The target is a GNAT family acetyltransferase from Lactobacillaceae.

Target sequence: MEIKQVTGKSGAVFEDALAIRLAVFVREQGVPEALEKDNDDAIATHYVGYVAGQPVVTLRTVLTDQRLHIQRVATIQSARHHGYAATLMTHVLDQAQADDHVQSAYLGAQLTALGFYDRLGFTPHGDVFEEAGIMHRQMVKSLK

Starting minibinder sequence: GKIKIVKMKRLPSLEKFWSSFFDAAEPLRVFLVEDENGEEYVMVLYPFRGKLEVAIEPAKYFRNFLKN

Here is the predicted structure of the unmutated complex.
């Protein structure tokens, strides 16, 4: 899998990330498009994994006060169950580990995904909460 | 705060639906439940670290998934 990244909301990598997000969160999960697209796209770093030239998995990160907020983790339906989300997450976490400006990573995990993030070294913080009709739990990983 | 559940109905279609979105999804058990005051909730049993955990939220948050 080839991984590309871009900071900000322009160019082919961002458009590929947005296309995956719309397919997964808006079309499949029913999240309103107005909530899926937000102002953080302009300051986020967008990551896309490509297999045979096809964009199959994405996530974005926003760094604030040395905390890396991982958001919008999505794999297209036809590419699920191949480990692409784990590969992309590992790549991002390895970069974050090496970056002196990053002390921790956090995300809101859907309940069906808690084991996945647990195996990547995340720990739950706080109670289950609802967002966009899906139950989540915050998870945090210390990187230093 | 415990809710006193007086009715319970499993939602296997929602279990399958929610588990289909993620690359390495783990199984869920999902119920529509009613308390003694007639209020409805969605209750989810999910595995985590060798335990079965419980989450419960008002059913109104899941209206689009609960259509008959």
């Amino acid at each position: 899998m080839e991984i590309k990244q871009v900071t900000g909301k322009s160019g082919a990598v961002f458009e590929d990330a947005l296309a995956i997000r719309l397919a997964v969160f808006v079309r499949e999960q029913g999240v309103p498009e107005a909530l899926e697209k937000d102002n953080d796209d302009a300051i986020a770093t967008h990551y896309v994994g490509y297999v045979a030239g096809q964009p199959v998995v994405t996530l974005r990160t926003v760094l604030t006060d040395q905390r890396l907020h991982i958001q919008r983790v999505a794999t297209i339906q036809s590419a699920r169950h191949h480990g692409y989300a784990a590969t992309l997450m590992t790549h991002v976490l390895d970069q974050a580990q090496a970056d002196d400006h990053v002390q921790s990573a956090y995300l809101g995990a859907q309940l069906t995904a808690l084991g996945f993030y647990d195996r990547l070294g995340f720990t739950p913080h706080g109670d289950v909460f609802e967002e966009a009709g899906i139950m989540h739990r915050q998870m945090v990983k210390s990187l230093k | 705060g415990k809710i006193k559940i007086v009715k319970m109905k499993r939602l296997p279609s929602l279990e399958k639906f929610w588990s289909s979105f993620f690359d390495a999804a783990e199984p869920l058990r999902v119920f529509l439940v009613e308390d003694e005051n007639g209020e409805e909730y969605v209750m989810v049993l999910y595995p985590f670290r060798g335990k079965l955990e419980v989450a419960i939220e008002p059913a109104k948050y899941f209206r689009n998934f609960l259509k008959n």

Every structure and binding outcome described here was predicted by computation, and none was measured.

## Variant 1: V44M and Y46I

These edits to the binder's third strand were predicted to diminish binding. M44 reached the same target residues as the valine, L111 and M135. Y46 had lain across the target's L111, L114 and V128, whereas I46 touched only L111. The shorter side chain probably left part of this hydrophobic surface uncovered, and the starting sequence remained the working design.

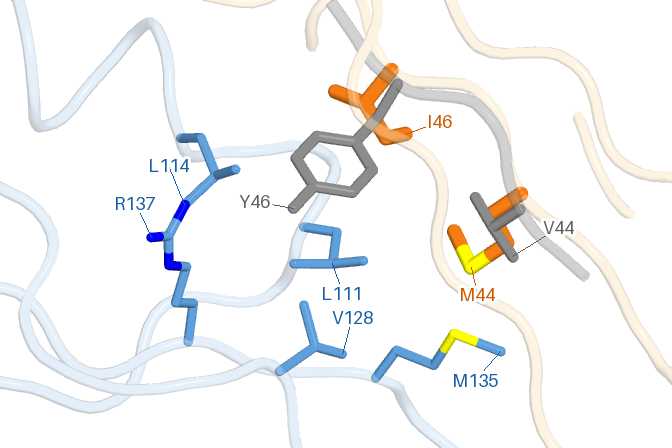
Y46I and V44M near the target's L111, L114, V128 and M135, with old side chains in gray, new ones in orange and target residues in blue. The close-ups each come from a single predicted structure, whose polar contacts are dashed; the description keeps to bonds found in a majority of the models.

## Variant 2: F21V and Y61F

The pair was predicted to be tolerated, with no clear gain, and was not kept. In the binder's loop, V21 met the target's E28 and Q29 just as the phenylalanine had. In its second helix, F61 still rested against the target's E130. Neither the ring at 21 nor the hydroxyl at 61 seemed essential.

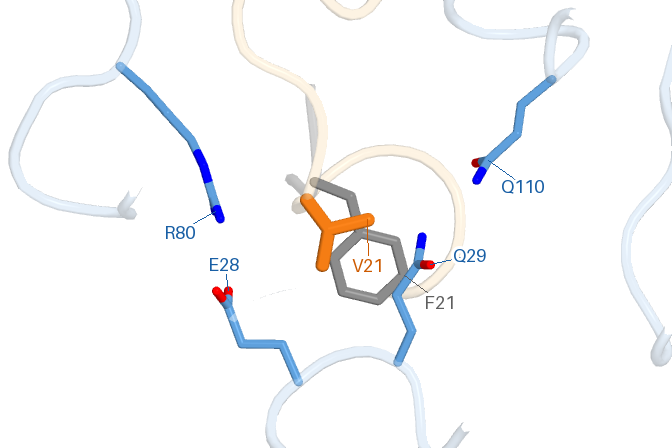
F21V beside the target's E28, Q29, R80 and Q110.

## Variant 3: D23I and F48W

This combination was predicted to be severely damaging, and the binder could no longer be placed reliably. Its D23 had hydrogen-bonded to the backbone of the target's H81 and A85, which an isoleucine side chain cannot do. Its F48 had sat among the target's L114, D118, P124 and M139, where tryptophan may be too bulky. Either edit could have been responsible.

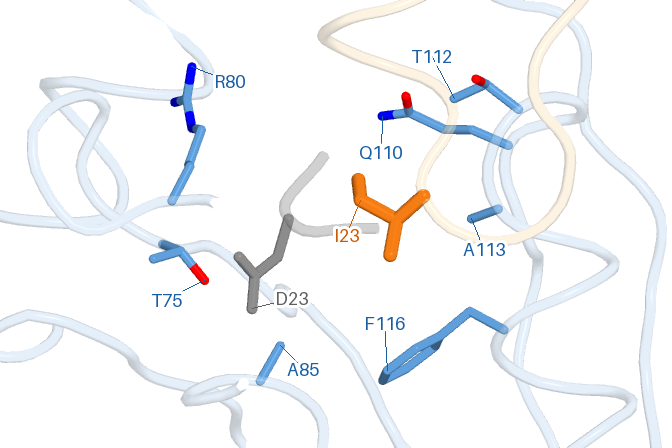
D23I laid onto the earlier design's pose, near the target's T75, R80 and A85.

## Variant 4: F21Y and F65W

Predicted binding was essentially unchanged, so the working design stayed as it was. Y21 kept the target's Q29, lost E28 and made a backbone hydrogen bond to R80. W65, in the binder's second helix, replaced simple contact with the target's G133 by a hydrogen bond to its backbone. These exchanges brought no evident net benefit.

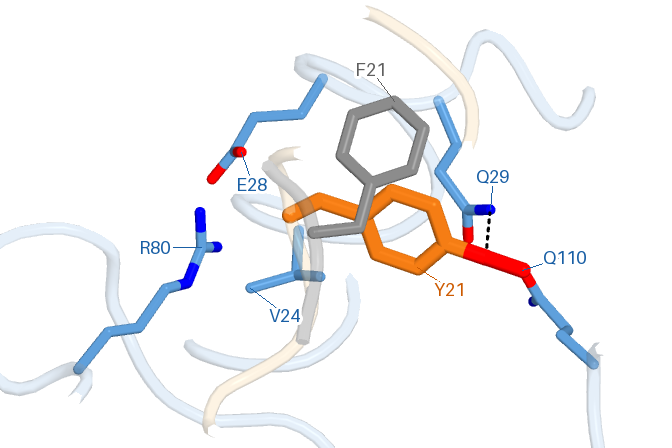
F21Y with the target's V24, E28, Q29 and R80.

## Variant 5: S20D and F22Y

Together, these loop edits were predicted to be damaging. D20 preserved the backbone hydrogen bond to the target's R80. F22 had nestled against the target's A113, F116 and Y117, but Y22 retained only A113, and the binder's neighboring D23 and A25 also lost contacts. A hydroxyl may fit poorly in this largely nonpolar pocket, although the added charge at 20 could have contributed.

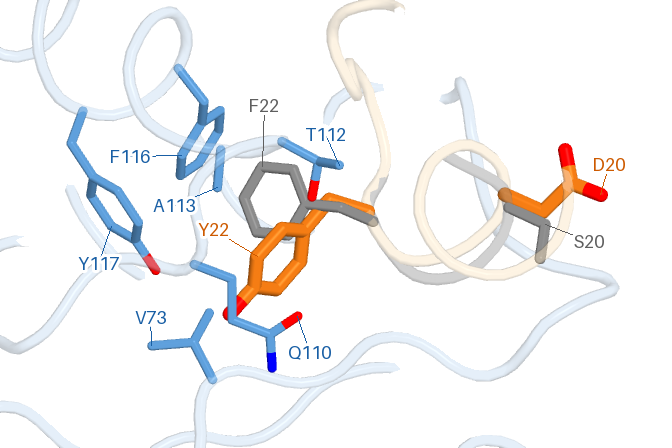
F22Y and S20D near the target's A113, F116 and Y117.

## Variant 6: F21Y and F22I

A steep fall in binding was predicted, with no dependable model of the complex. Because F21Y had been tolerated in variant 4, suspicion fell mainly on F22I. A short, branched isoleucine probably could not replace the flat ring against the target's F116 and Y117.

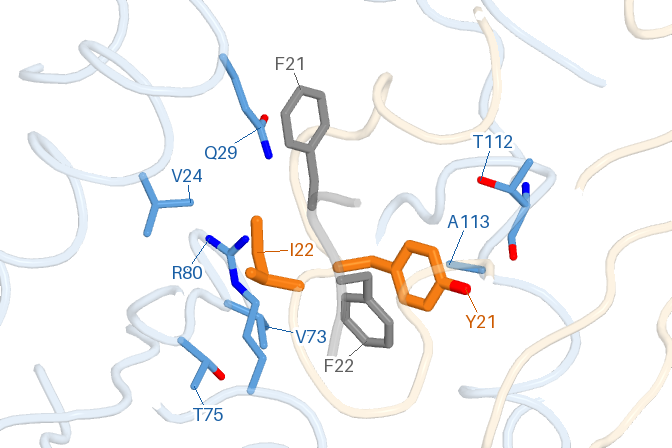
F22I and F21Y among the target's Q29, V73, T75 and A113.

## Variant 7: A24D and F48K

The two edits were predicted to be highly damaging and left the binder's position uncertain. A24, in the binder's loop, had only grazed the target's T112 and F116, and aspartate brought a charge to that spot. Lysine at 48 might in principle pair with the target's D118, but it removed the ring that had covered L114, P124 and M139. Both charges may have been costly near nonpolar surface.

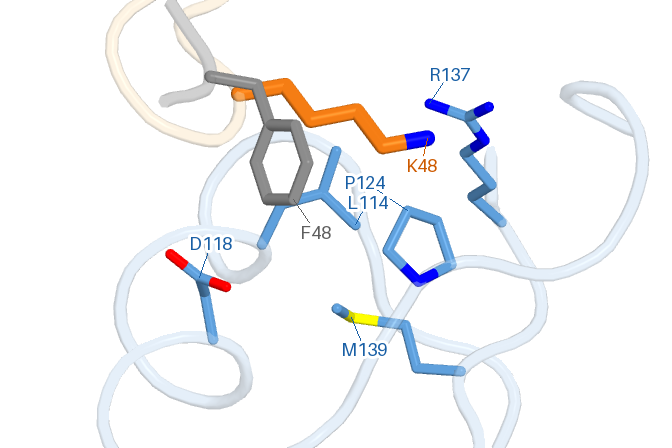
F48K laid onto the earlier design's pose, by the target's L114, D118, P124 and M139.

## Variant 8: F17K and Y61N

This pair was predicted to boost binding, and it became the working design. K17, in the binder's first helix, stayed at the fringe, brushing the target's Q29 as well as E28. N61 touched the target's E130 as the tyrosine had, while the binder's F22 gained contact with V73. Polar side chains may suit these acidic neighbors, but such small contact changes did not really explain the gain.

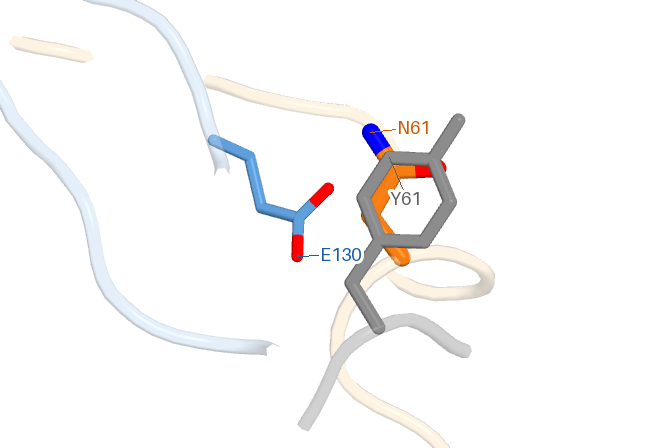
Y61N next to the target's E130.

## Variant 9: D23Q and A25S

These loop edits were predicted to diminish binding sharply, and no trustworthy complex emerged. In the working design, the binder's D23 hydrogen-bonded to the backbone of the target's H81, Y84 and A85. A short carboxylate is well suited to backbone NH groups at the start of a helix, and the longer, neutral glutamine probably could not substitute. Serine also added polarity where the binder's A25 had met the target's T112.

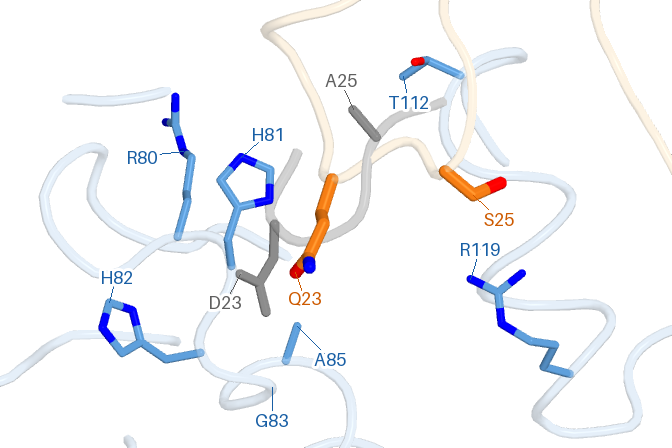
D23Q and A25S laid onto the earlier design's pose, near the target's R80, H81, A85 and T112.

## Variant 10: F21I and F65Q

The edits were predicted to be advantageous and joined F17K and Y61N in the working design. F21 had touched the target's E28 and Q29. I21 instead settled among V24, F25, Q29, Q110 and T112, with a backbone-to-backbone hydrogen bond to T75. Isoleucine may enter this recess better than a ring and fill it better than valine.

Q65 kept its contact with the target's G133 and added hydrogen bonds to the backbone of Q29 and G30, which a phenylalanine ring cannot offer. Both edits gained contacts, so neither could take sole credit.

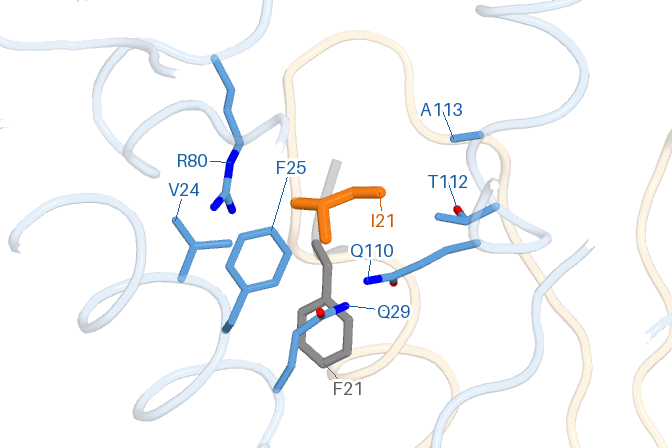
F21I amid the target's V24, F25, Q29, Q110 and T112.

## Variant 11: W18Y and L28S

Binding was predicted to diminish greatly. Y18, in the binder's first helix, actually engaged the target more than the tryptophan had, touching T112, I134 and M135 and forming hydrogen bonds. However, S28 gave up the leucine's hold on the target's L111 and scarcely reached T112, and the binder's I21 also lost T112. The missing hydrophobic cover may have outweighed the new contacts.

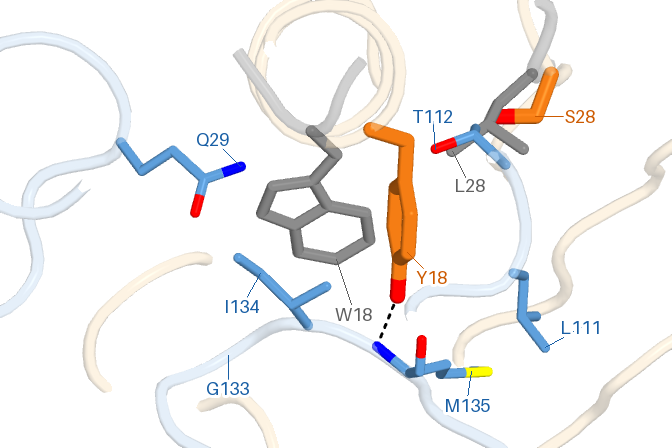
W18Y and L28S around the target's L111, T112, I134 and M135.

## Variant 12: E26K and F48L

This variant was predicted to be severely damaging, with no reliable placement on the target. The binder's loop residue E26 had formed a salt bridge with the target's R119, and lysine would turn that attraction into repulsion. L48 stayed hydrophobic but offered less surface to the target's L114, P124 and M139. The two effects could not be separated.

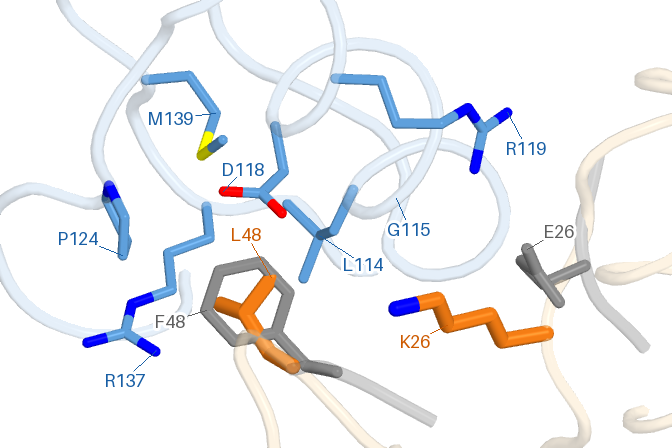
F48L and E26K near the target's L114, D118, R119, P124 and M139.

## Variant 13: A24K and Y46L

The prediction was a large loss of binding, and the arrangement of the complex became doubtful. The binder's A24 now rested against the target's F116, where a long, charged lysine may not fit. Y46 had covered the target's L111 and L114, and leucine, like isoleucine earlier, may have been a poor substitute for its broad ring.

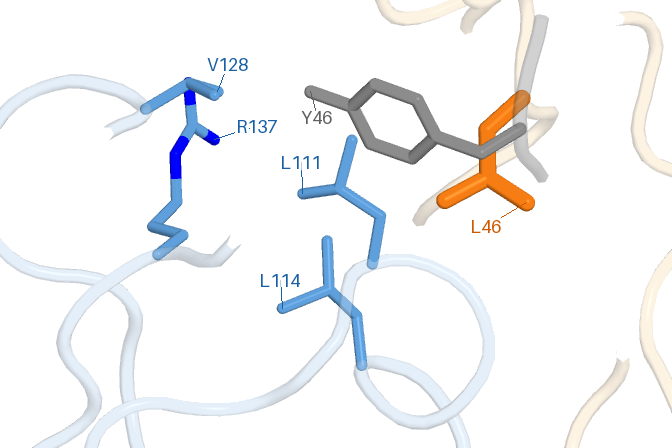
Y46L beside the target's L111, L114 and V128.

## Variant 14: E26Y and A55R

These edits were predicted to be very damaging, and the binder found no convincing position. Tyrosine at 26 removed the charge that had paired with the target's R119. In the binder's fourth strand, arginine replaced a small alanine lying against the target's V128, plausibly crowding a nonpolar contact.

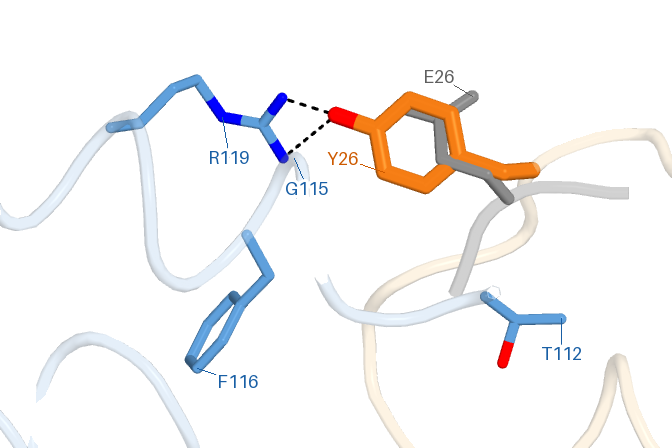
E26Y with the target's T112, G115, F116 and R119.

## Variant 15: A25D and L28I

The pair was predicted to diminish binding, though the complex held together. D25 only skimmed the target's H81 and T112, whereas alanine had sat firmly against T112. I28 kept T112 but lost the target's L111, as serine had. Leucine's shape therefore seemed to matter along with its hydrophobicity, although the aspartate may have shared the blame.

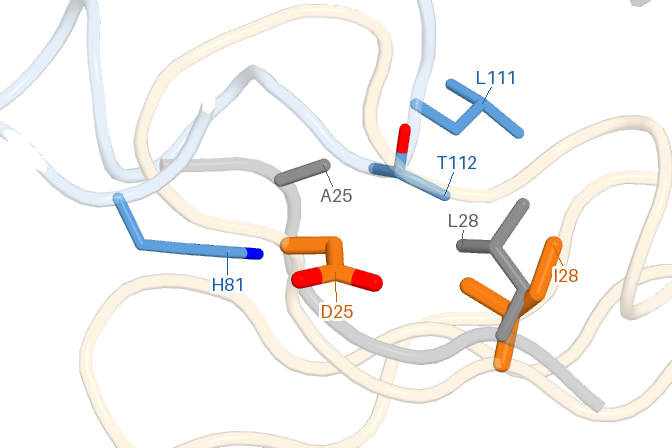
L28I and A25D near the target's H81, L111 and T112.

## Variant 16: E26R and V44L

Predicted binding dropped steeply, leaving no credible model of the complex. Arginine at 26 put a positive charge opposite the target's R119, in place of the salt bridge. L44 added bulk where valine had fitted against the target's L111 and M135. The charge reversal looked the likelier cause, but V44L was never tested alone.

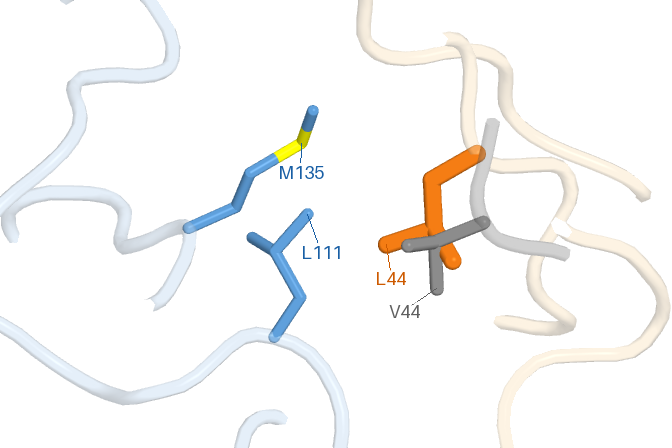
V44L against the target's L111 and M135.

## Variant 17: E26D and R49F

This combination was predicted to be strongly damaging. D26 preserved the backbone hydrogen bonds to the target's T112 and added a bond to the G115 backbone, but lost the salt bridge to R119, probably because it was too short. F49, in a binder loop, touched the target's D118 and P124 but could not reproduce the arginine's salt bridge to D118. The binder's F22 also lost contacts, suggesting that the disturbance spread.

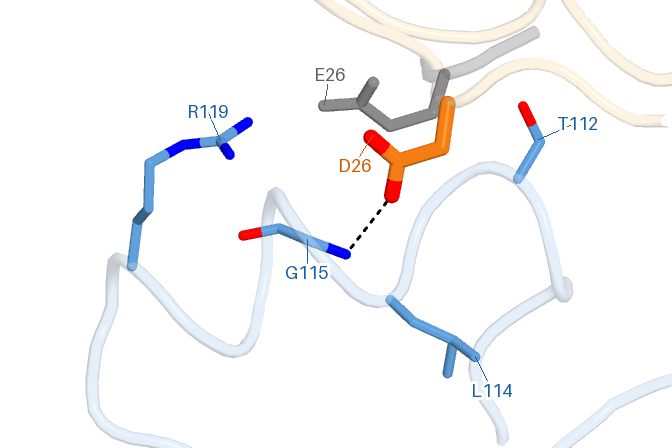
E26D near the target's T112, G115 and R119.

## Variant 18: S19D and Y46E

A major loss of binding was predicted, and the binder's location was unresolved. S19, in its first helix, had made only glancing contact with the target's T112, so the effect of aspartate there was hard to judge. E46 replaced an aromatic ring with a charge against the target's L111 and L114, which was the more obvious chemical mismatch.

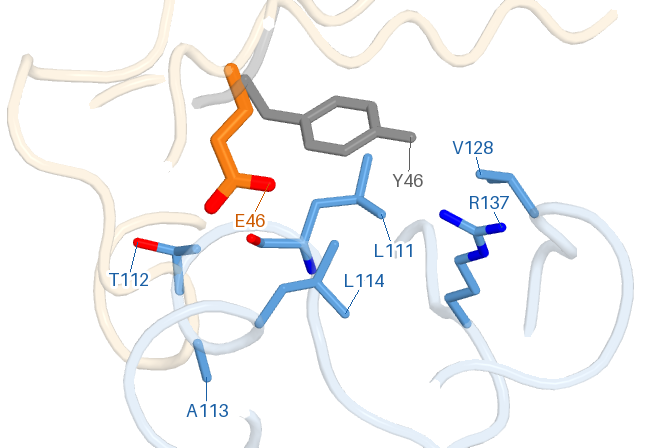
Y46E laid onto the earlier design's pose, by the target's L111, L114 and V128.

## Variant 19: R49E and Q65E

The edits were predicted to be severely damaging, with no believable bound arrangement. E49 would face the target's D118 with a like charge, replacing a salt bridge with repulsion. E65 lacked the amide NH₂ with which glutamine could donate hydrogen bonds to the backbone of the target's Q29 and G30. Both edits thus appeared to remove a complementary polar group.

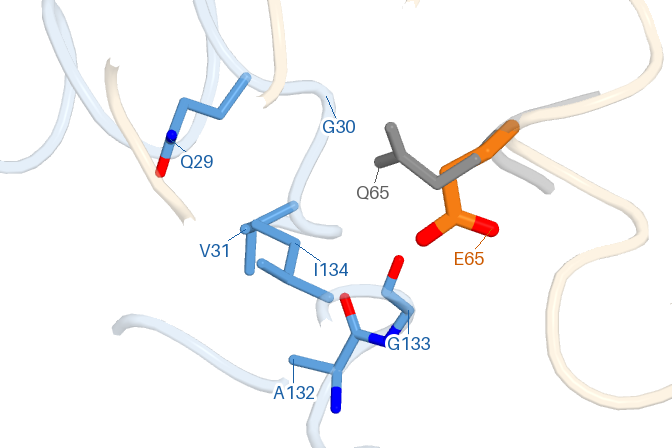
Q65E laid onto the earlier design's pose, near the target's Q29, G30 and G133.

## The final design

The best design overall was variant 10, carrying F17K, F21I, Y61N and F65Q. It was predicted to bind far better than the starting sequence, and its interface was modelled with confidence.

Final sequence: GKIKIVKMKRLPSLEKKWSSIFDAAEPLRVFLVEDENGEEYVMVLYPFRGKLEVAIEPAKNFRNQLKN

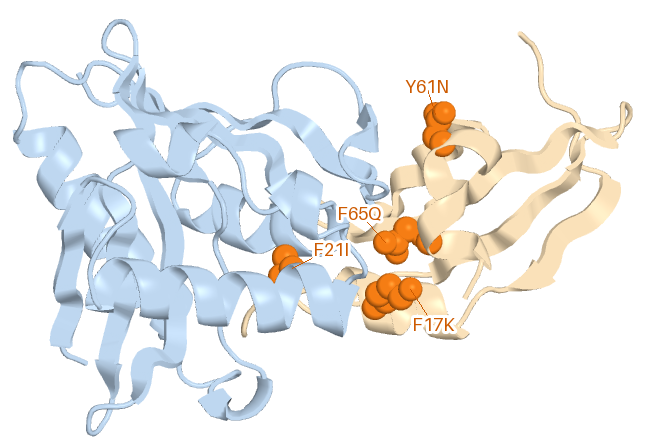
The final complex, with the target in pale blue, the binder in pale orange and side chains that differ from the start as orange spheres.

## What the target wants

Because edits came in pairs, the preferences at single positions are inferences. The predictions favored a binder loop with isoleucine at 21 by the target's V24 and F25, phenylalanine at 22 against F116 and Y117, and aspartate at 23 bonding to the backbone around G83 and Y84. They also favored small alanines at 24 and 25, and leucine at 28 over the target's L111.

On the binder's strands, the predictions favored aromatic Y46 and F48 across the target's L111, L114, P124 and M139, with compact V44 and A55 against M135 and V128. Two salt bridges appeared worth preserving, from the binder's E26 to the target's R119 and from its R49 to the target's D118.

The binder's helices offered more freedom. There the predictions favored polar residues: lysine at 17 and asparagine at 61 near the target's E28 and E130, and glutamine at 65 bonding to the backbone of Q29 and G30. They disfavored breaking either salt bridge, placing charges against nonpolar surface, and reshaping the binder's F22, D23, L28, Y46 or F48, even with chemically similar side chains.